Student: The target is a bacterial response regulatory domain-containing protein: MPYKILLIDDDPFIVEMYVLKFKDEHFTIEVASNGEDGVKKAKSFAPDVILLDVVMPGIDGFQTLELLRKEGNARKIIMLTNLGQKEDVERGMKLGADDYIVKAHFTPSEVVAKVRSVLGIT

The starting nanobody, numbered sequentially along its chain, is: EVQLVESGGGLVQPGRSLTLSCAASGFDVSTSILGWYRQAPGKQRELVAAIEGGSPMYADSVKGRFTISRDNAKNSIYLQMNSLRPEDTALYYCARFIFSDRGSSAVWGQGTQVTVSS

Predicted complex (target, then binder):
Amino acid sequence: MPYKILLIDDDPFIVEMYVLKFKDEHFTIEVASNGEDGVKKAKSFAPDVILLDVVMPGIDGFQTLELLRKEGNARKIIMLTNLGQKEDVERGMKLGADDYIVKAHFTPSEVVAKVRSVLGIT
Amino acid sequence: EVQLVESGGGLVQPGRSLTLSCAASGFDVSTSILGWYRQAPGKQRELVAAIEGGSPMYADSVKGRFTISRDNAKNSIYLQMNSLRPEDTALYYCARFIFSDRGSSAVWGQGTQVTVSS
């Protein structure tokens, strides 16, 4: 069965590119355009990996990460965001992210490779 | 100045083929992430094909029928569209993806119309 990705990101260009990329890589992918919907879909879709943006309307990605972990979500969560200051990365990791990817520094192929690494697949 | 210019659209019968071209200037296609979008009347724009580092990707609706390619010498990308269907009727745009610390964006061409009709 294909691994399942939940992408929580409100940027239509990011969403369209990663949906195409992950489908091409034989993942099942669902999208939530805000943190609140992301938390709901994390339960109903039961993803293997969550890719989580920070800058979103409503609750931000750090708040979303906190909610996911507070609700006992043990899934792999990778921050995928344009916020790349050291303090942002440290905050995400302290809040329980499994990894932190700055979009400007990684190609879509490198993001897929990171997801495979987090899942323990090659 | 960064520009993308699409060409090759037209009216074709179902089952026929067309090749779209996108000529780029102001940047190198070889180091870029580029794609083809389409927008049918009354529909949202959708990404149908993209190319990253020589690796093509396709939406399910066009997989097996469309081929994206890149010609670095002409600084261009192409979309070969085979077995065209009426559902492929749309304005087709070439786009360059830009990822930066200020956010993500795309540079767009003006589009070329593809109409698939009897």
């Amino acid at each position: 069965m294909p691994y399942k990705i939940l992408l929580i990101d409100d940027d239509p260009f990011i969403v369209e590119m990663y949906v195409l990329k992950f489908k091409d890589e034989h993942f099942t992918i669902e999208v939530a355009s805000n943190g609140e919907d992301g938390v709901k879909k994390a339960k109903s879709f039961a993803p293997d990996v969550i890719l989580l943006d920070v800058v979103m309307p409503g609750i931000d990605g750090f708040q979303t990460l906190e909610l996911l972990r507070k609700e006992g979500n043990a899934r792999k969560i990778i921050m995928l965001t344009n916020l790349g200051q050291k303090e942002d990365v440290e905050r995400g990791m302290k809040l329980g992210a499994d990894d932190y990817i700055v979009k400007a520094h990684f190609t879509p192929s490198e993001v897929v490779a990171k997801v495979r690494s987090v899942l323990g697949i090659t | 100045e960064v520009q993308l210019v699409e060409s090759g659209g037209g009216l074709v019968q179902p089952g026929r083929s067309l090749t779209l071209s996108c000529a780029a200037s102001g940047f190198d296609v070889s180091t870029s992430i580029l794609g083809w979008y389409r927008q049918a009347p009354g529909k949202q724009r959708e990404l149908v094909a993209a190319i990253e580092g020589g690796s093509p990707m396709y939406a399910d609706s066009v997989k097996g029928r469309f081929t994206i390619s890149r010609d670095n010498a002409k600084n261009s990308i192409y979309l070969q569209m085979n077995s065209l269907r009426p559902e492929d009727t749309a304005l087709y745009y070439c786009a360059r993806f830009i990822f930066s610390d200020r956010g993500s964006s795309a540079v767009w061409g003006q589009g070329t119309q593809v109409t698939v009709s009897s």

All structures and binding outcomes here are predictions, with no affinity measurements behind them.

What happens with the binder swaps Ile33 to Val and Ser104 to Thr?

Tutor: Ile33 in CDR1 rests on target Pro108, and Ser104 in CDR3 on target Ile14. The pair is predicted to be neutral, so the starting design remains the current lead. Both contacts survive, and Thr104 adds a backbone hydrogen bond to target Asp11 without evident benefit.

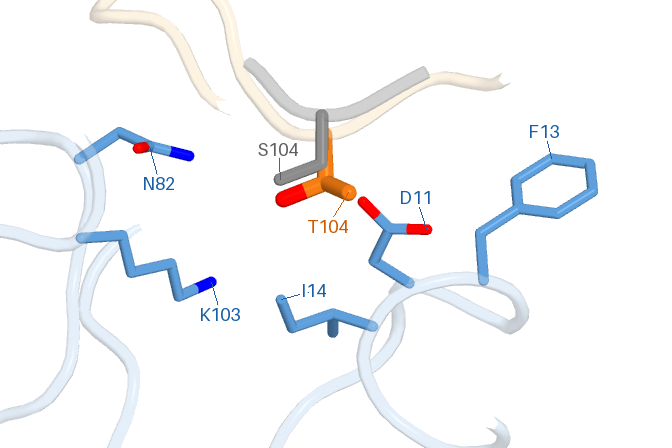
Ser104 to Thr, with the old side chain gray, the new one orange, and target Asp11, Phe13, Ile14, Asn82 and Lys103 blue. Throughout, dashed lines are the polar contacts of just the one model drawn; only those that persist from model to model count as bonds in the text.

Student: What about Tyr58 to Trp with Ala59 to Leu?

Tutor: Both CDR2 residues graze target Leu20, and Tyr58 also target Asp24. This variant ranks worse. The larger side chains remain peripheral, and other binder residues gain contact with target Met17, so the contacts don't explain the decline.

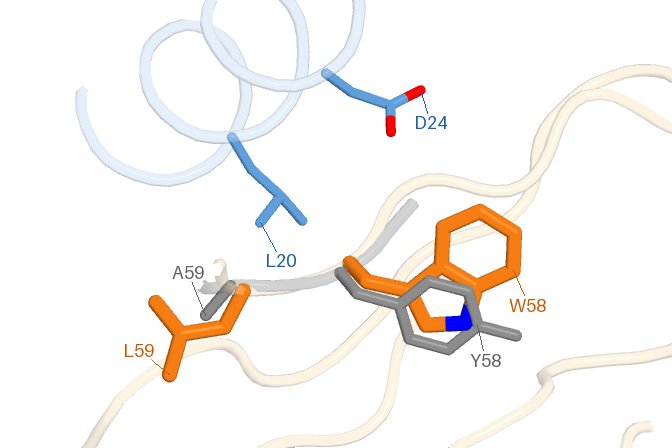
Tyr58 to Trp and Ala59 to Leu, beside target Leu20 and Asp24.

Student: And Ala59 to Trp with Ser104 to His?

Tutor: Ala59 skims target Leu20, while Ser104 meets target Ile14. Predicted affinity is essentially unchanged. Trp59 covers target Val19 and Leu20, and His104 contacts target Asp11, but binder Tyr37 loses its hydrogen bond to target Glu16. Gains and losses may cancel.

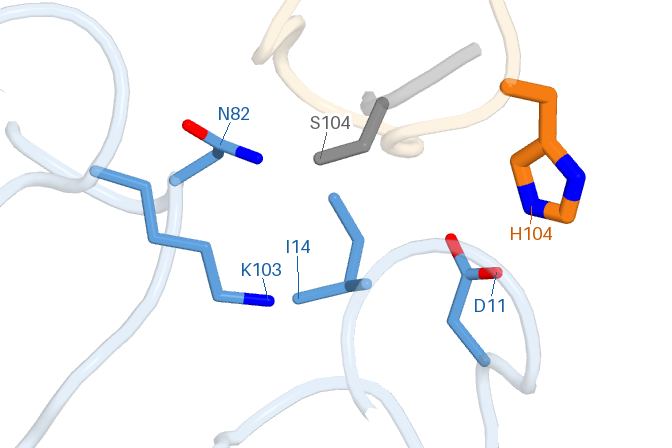
Ser104 to His, near target Asp11, Ile14, Asn82 and Lys103.

Student: How about Ile33 to Val with Ser104 to Asp?

Tutor: The old residues touch target Pro108 and Ile14, respectively. The modelled interaction gets stronger, making this the current lead. Val33 keeps its contact, while Asp104 has no stable partner. Binder Tyr37 and Ala95 settle against target Phe13, whose backbone replaces target Glu16 as Tyr37's hydrogen-bond partner. Since Val33 with Thr104 is neutral, Asp104 probably makes the difference, perhaps indirectly.

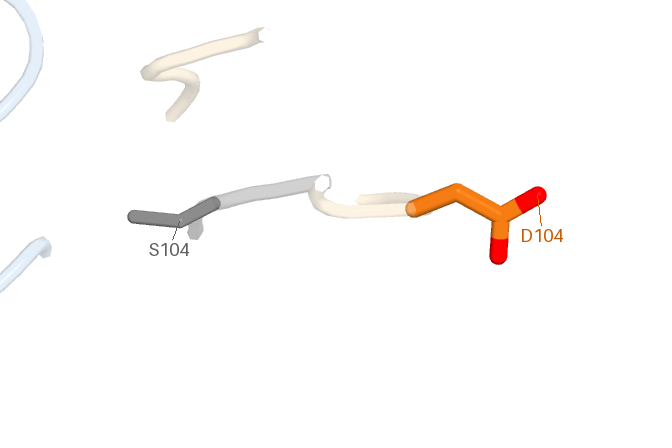
Ser104 to Asp, with the old binder superimposed on the new pose.

Student: What do Glu52 to Lys and Tyr58 to Leu do?

Tutor: Glu52 in CDR2 forms a salt bridge with target Lys21, hydrogen-bonds to target Thr107 and Ser109, and lies against target Pro108. Tyr58 brushes target Leu20. Predicted affinity decreases sharply, and the binder cannot be placed reliably. A positive charge facing Lys21 is a plausible cause, though the swaps aren't separated.

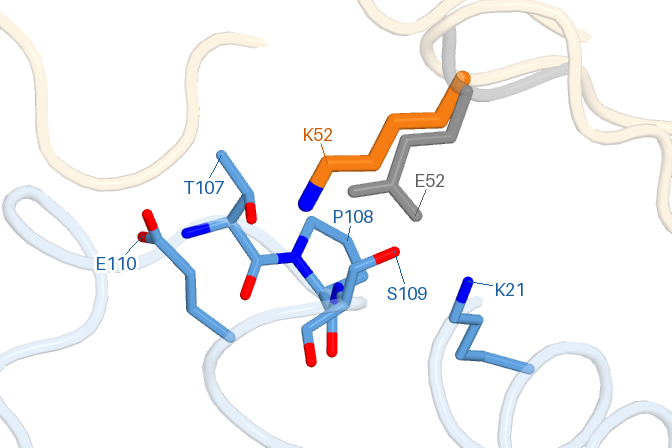
Glu52 to Lys, overlaid on the earlier pose near target Lys21, Thr107 and Ser109.

Student: What about Ala50 to Glu and Ala95 to Tyr?

Tutor: Ala50 just reaches target Leu20, and Ala95 sits against target Phe13. The variant comes out far behind in the prediction, with no dependable binding arrangement. Added charge or bulk may fit poorly beside these hydrophobic residues.

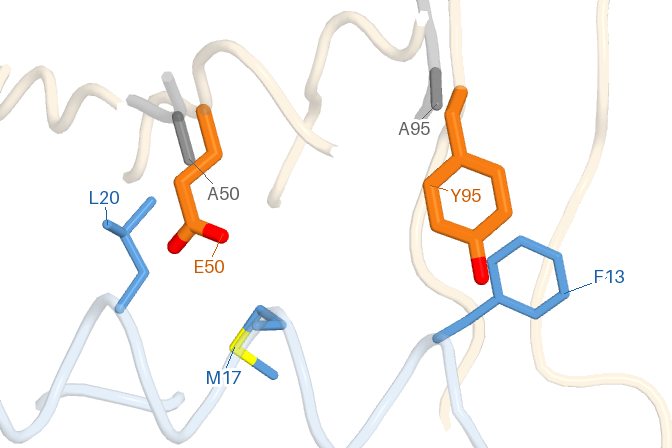
Ala50 to Glu and Ala95 to Tyr, with target Phe13, Met17 and Leu20.

Student: And Phe99 to Asp with Asp101 to Thr?

Tutor: In CDR3, Phe99 contacts target Ile14, Met17, Lys103 and Pro108, while Asp101 skims target Asn82, Val102 and Ala104. The variant ranks about level and isn't kept. Neither new residue holds a contact, but binder Val33 and Ala50 reach target Met17, and binder Phe97 reaches target Ile14, possibly compensating.

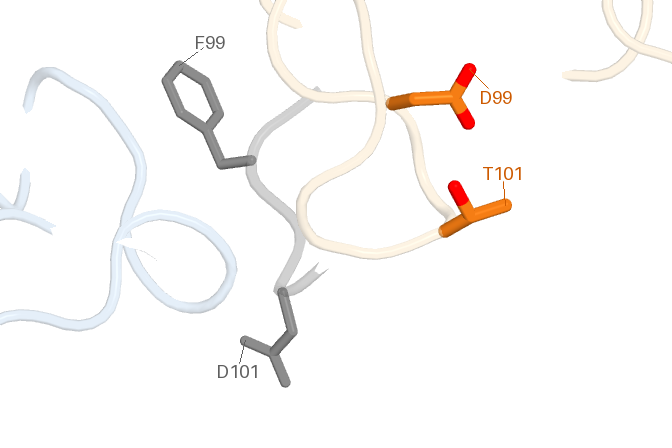
Phe99 to Asp and Asp101 to Thr, with the old binder superimposed on the new pose.

Student: How do Phe97 to Leu and Ser105 to Tyr fare?

Tutor: Phe97 lies against target Phe13 and Met17; Ser105 hydrogen-bonds to target Asp11 and touches target Ile14. The modelled interaction gets much weaker. Leu97 trades Phe13 for Ile14, Tyr105 lacks the hydrogen bond, and binder Ala95 and Ala106 also leave Phe13. Although binder Arg45 gains contact there, poorer coverage of that ring probably contributes.

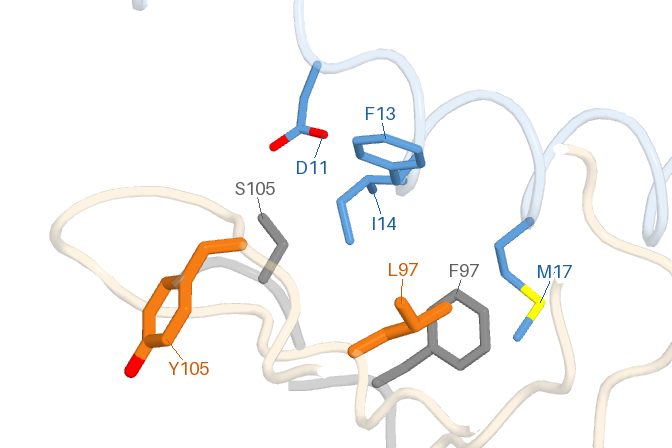
Phe97 to Leu and Ser105 to Tyr, with target Asp11, Phe13, Ile14 and Met17.

Student: What about Glu52 to Gln with Ile98 to Met?

Tutor: Glu52 links target Lys21 with Thr107 and Ser109, while Ile98 grazes target Ile14. This ranks far worse. Met98 stays marginal, and Gln52 keeps the hydrogen bonds but loses the salt bridge. Glutamine is similar in shape but uncharged, suggesting that the charge matters, though some CDR3 packing also disappears.

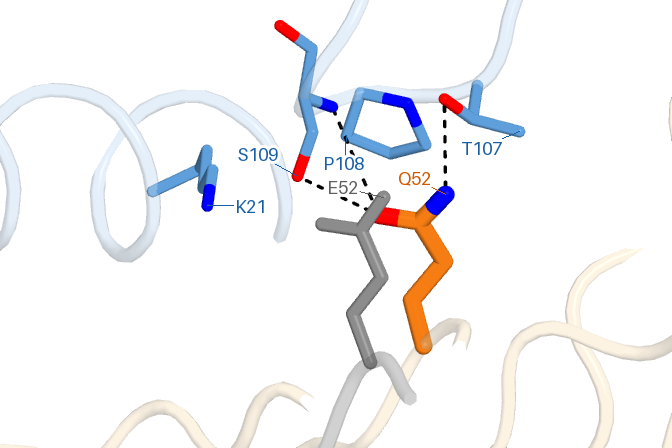
Glu52 to Gln, beside target Lys21, Thr107, Pro108 and Ser109.

Student: And Pro56 to Val with Phe99 to Leu?

Tutor: Pro56 in CDR2 brushes target Asp24; Phe99 spans target Ile14, Met17, Lys103 and Pro108. Predicted affinity decreases. Val56 remains peripheral, and Leu99 retains only Ile14 and Lys103. Lost packing alone is an unconvincing explanation, since the Asp99 variant loses more there and ranks level.

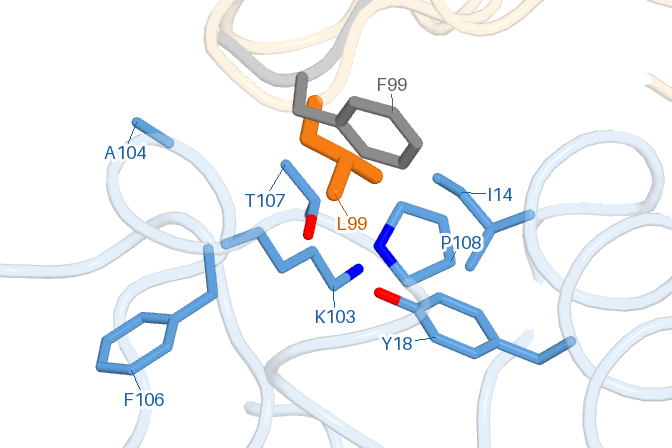
Phe99 to Leu, near target Ile14, Tyr18, Lys103 and Pro108.

Student: What happens with Glu52 to His and Pro56 to Leu?

Tutor: Glu52 pairs with target Lys21, and Pro56 skims target Asp24. The combination is predicted to be strongly deleterious. No trustworthy pose emerges, plausibly because histidine cannot supply the negative charge.

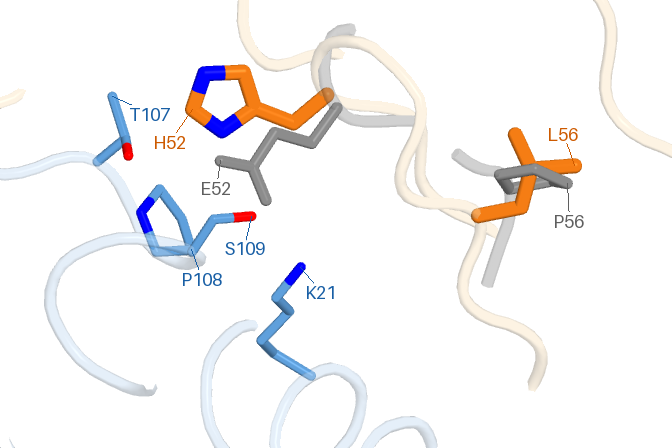
Glu52 to His and Pro56 to Leu, overlaid on the earlier pose near target Lys21, Thr107 and Ser109.

Student: How about Glu52 to Ile with Met57 to Thr?

Tutor: Glu52 holds its salt bridge and hydrogen bonds, while Met57 lies across target Leu20, Lys21 and Asp24. The variant ranks much worse, and its placement is uncertain. Isoleucine's side chain cannot make those polar bonds, and the shorter threonine may also sacrifice packing.

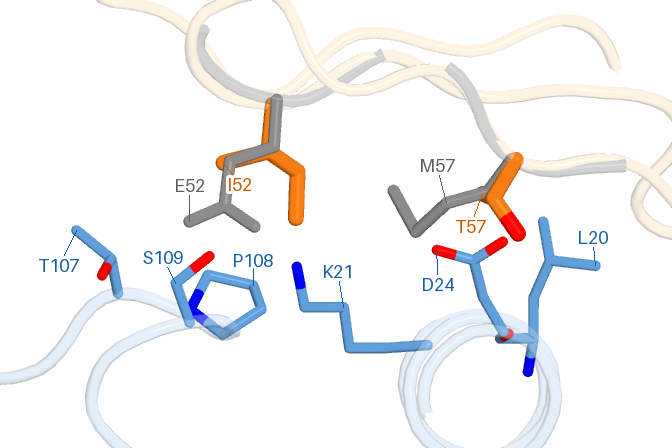
Glu52 to Ile and Met57 to Thr, overlaid on the earlier pose near target Leu20, Lys21, Asp24 and Ser109.

Student: And Met57 to Phe with Ser105 to Asp?

Tutor: Met57 covers that same helical patch, and Ser105 engages target Asp11 and Ile14. Predicted affinity holds steady, so the current lead stays. Phe57 keeps the patch and adds target Met17, while Asp105 loses the hydrogen bond and only grazes target Phe13. These effects may offset each other.

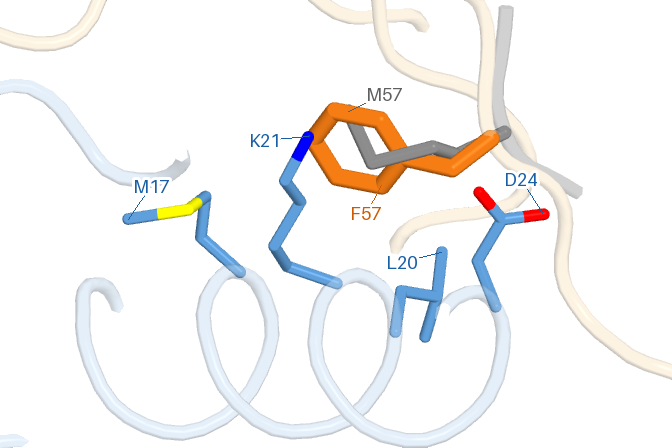
Met57 to Phe, with target Met17, Leu20, Lys21 and Asp24.

Student: What do Asp28 to Thr and Asp101 to Leu do?

Tutor: Asp28 in CDR1 has no lasting contact, and Asp101 lightly touches target Asn82, Val102 and Ala104. This variant comes out ahead in the prediction and becomes the current lead. Thr28 remains unengaged, Leu101 brushes target Asp11, Ile14 and Asn82, and binder Arg102 gains a salt bridge to target Asp10. Removing negative charge near the target's aspartates may help, but neither swap can be credited alone.

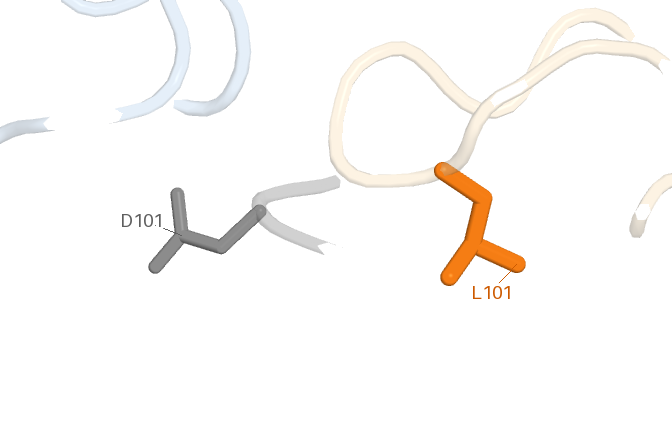
Asp101 to Leu, with the old binder superimposed on the new pose.

Student: What about Glu52 to Trp with Phe97 to Leu?

Tutor: Glu52 bonds to target Lys21, Thr107 and Ser109; Phe97 meets target Phe13 and Met17. Predicted affinity decreases steeply. The binder shifts, with Leu97 keeping both partners and Trp52 touching target Ile14, Met17, Tyr18, Thr107 and Pro108. Broader packing apparently cannot replace the polar network.

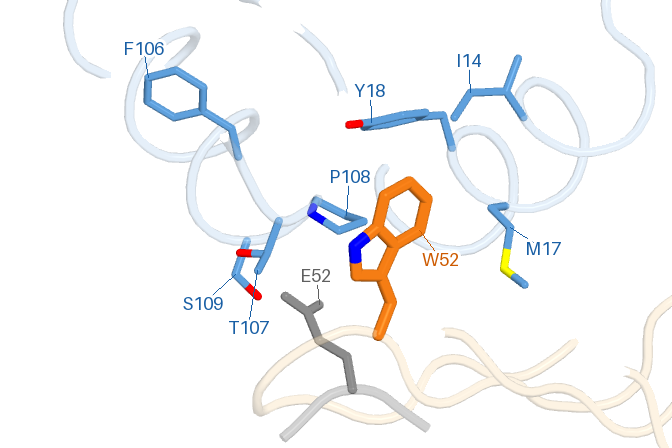
Glu52 to Trp, among target Ile14, Met17, Tyr18, Thr107 and Pro108.

Student: And Pro56 to Leu with Ala106 to Val?

Tutor: Pro56 grazes target Asp24, and Ala106 in CDR3 rests on target Phe13. The pair is predicted to be beneficial and joins the current lead. Both new side chains make only glancing contact. Elsewhere, binder Leu47 gains a backbone hydrogen bond to target Glu16, binder Ser55 hydrogen-bonds to target Lys21, and binder Phe97 reaches target Ile14, though Arg102's salt bridge goes. The benefit may come from how the binder settles.

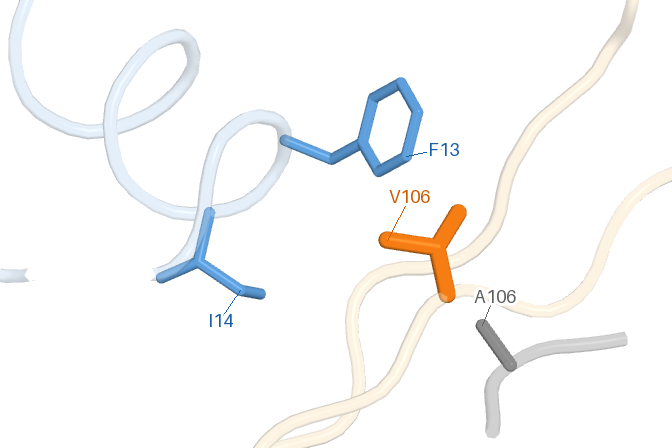
Ala106 to Val, beside target Phe13 and Ile14.

Student: How do Glu52 to Gln and Ile98 to Leu fare?

Tutor: Glu52 still pairs with target Lys21, and Ile98 skims target Ile14. The modelled interaction gets far weaker. Leu98 stays marginal, while Gln52 keeps target Pro108 and Ser109 but loses its bonds to target Lys21 and Thr107. This again suggests that the charge is important.

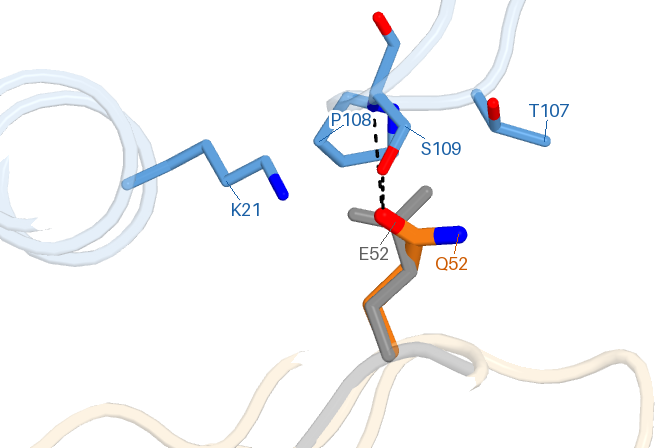
Glu52 to Gln, with target Lys21, Thr107, Pro108 and Ser109.

Student: What about Leu56 to Trp with Ser105 to Met?

Tutor: Leu56 brushes target Asp24, and Ser105 now only grazes target Ile14. The variant ranks worse. Trp56 adds no contact, and Met105 has no stable partner. Binder Ser100 gains a backbone hydrogen bond to target Asn82, but Glu52 loses its bond to target Thr107 and Phe97 leaves target Ile14, which may outweigh it.

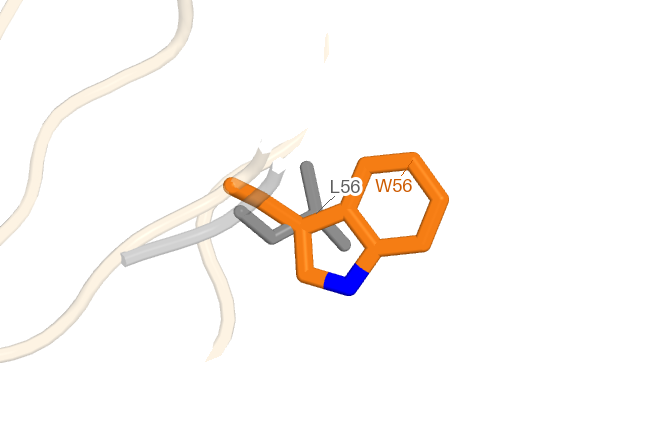
Leu56 to Trp in the binder.

Student: Which design is best overall?

Tutor: The one carrying Asp28 to Thr, Ile33 to Val, Pro56 to Leu, Asp101 to Leu, Ser104 to Asp and Ala106 to Val: EVQLVESGGGLVQPGRSLTLSCAASGFTVSTSVLGWYRQAPGKQRELVAAIEGGSLMYADSVKGRFTISRDNAKNSIYLQMNSLRPEDTALYYCARFIFSLRGDSVVWGQGTQVTVSS

It ranks far better than the start, with a confidently predicted interface.

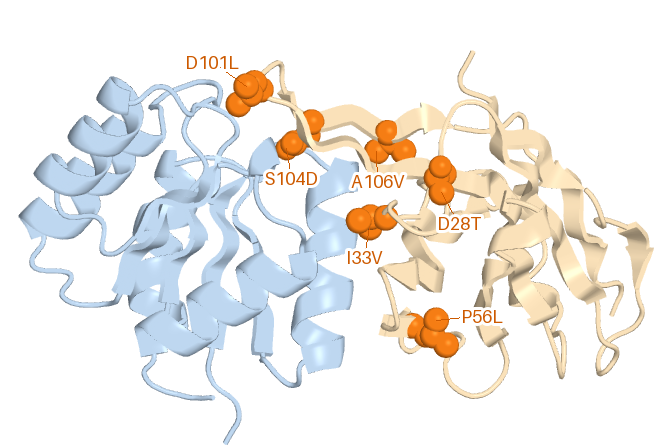
The final complex, with the target pale blue, the binder pale orange and the changed side chains as orange spheres.

Student: What does this target want from a binder?

Tutor: Above all, the predictions favor glutamate at binder position 52, joining target Lys21, Thr107 and Ser109. Every variant replacing it falls far behind, although each carries a second swap. They also favor Asp104, which in the final model forms a salt bridge with target Lys103 and a hydrogen bond with target Asn82, despite like charges on nearby target Asp9 and Asp11.

They favor covering the target's hydrophobic helical face too. Binder Tyr37, Arg45 and Trp108 surround target Phe13, binder Phe97 and Phe99 cover target Ile14 and Met17, binder Leu47 and Met57 meet target Leu20, and binder Val33 touches target Pro108. Position 97 seems to prefer its aromatic ring, 57 accepts methionine or phenylalanine, and 99 is less clear-cut.

The predictions argue against losing the charge at 52, combining charge at 50 with bulk at 95, or expecting large side chains at peripheral positions to help through size alone.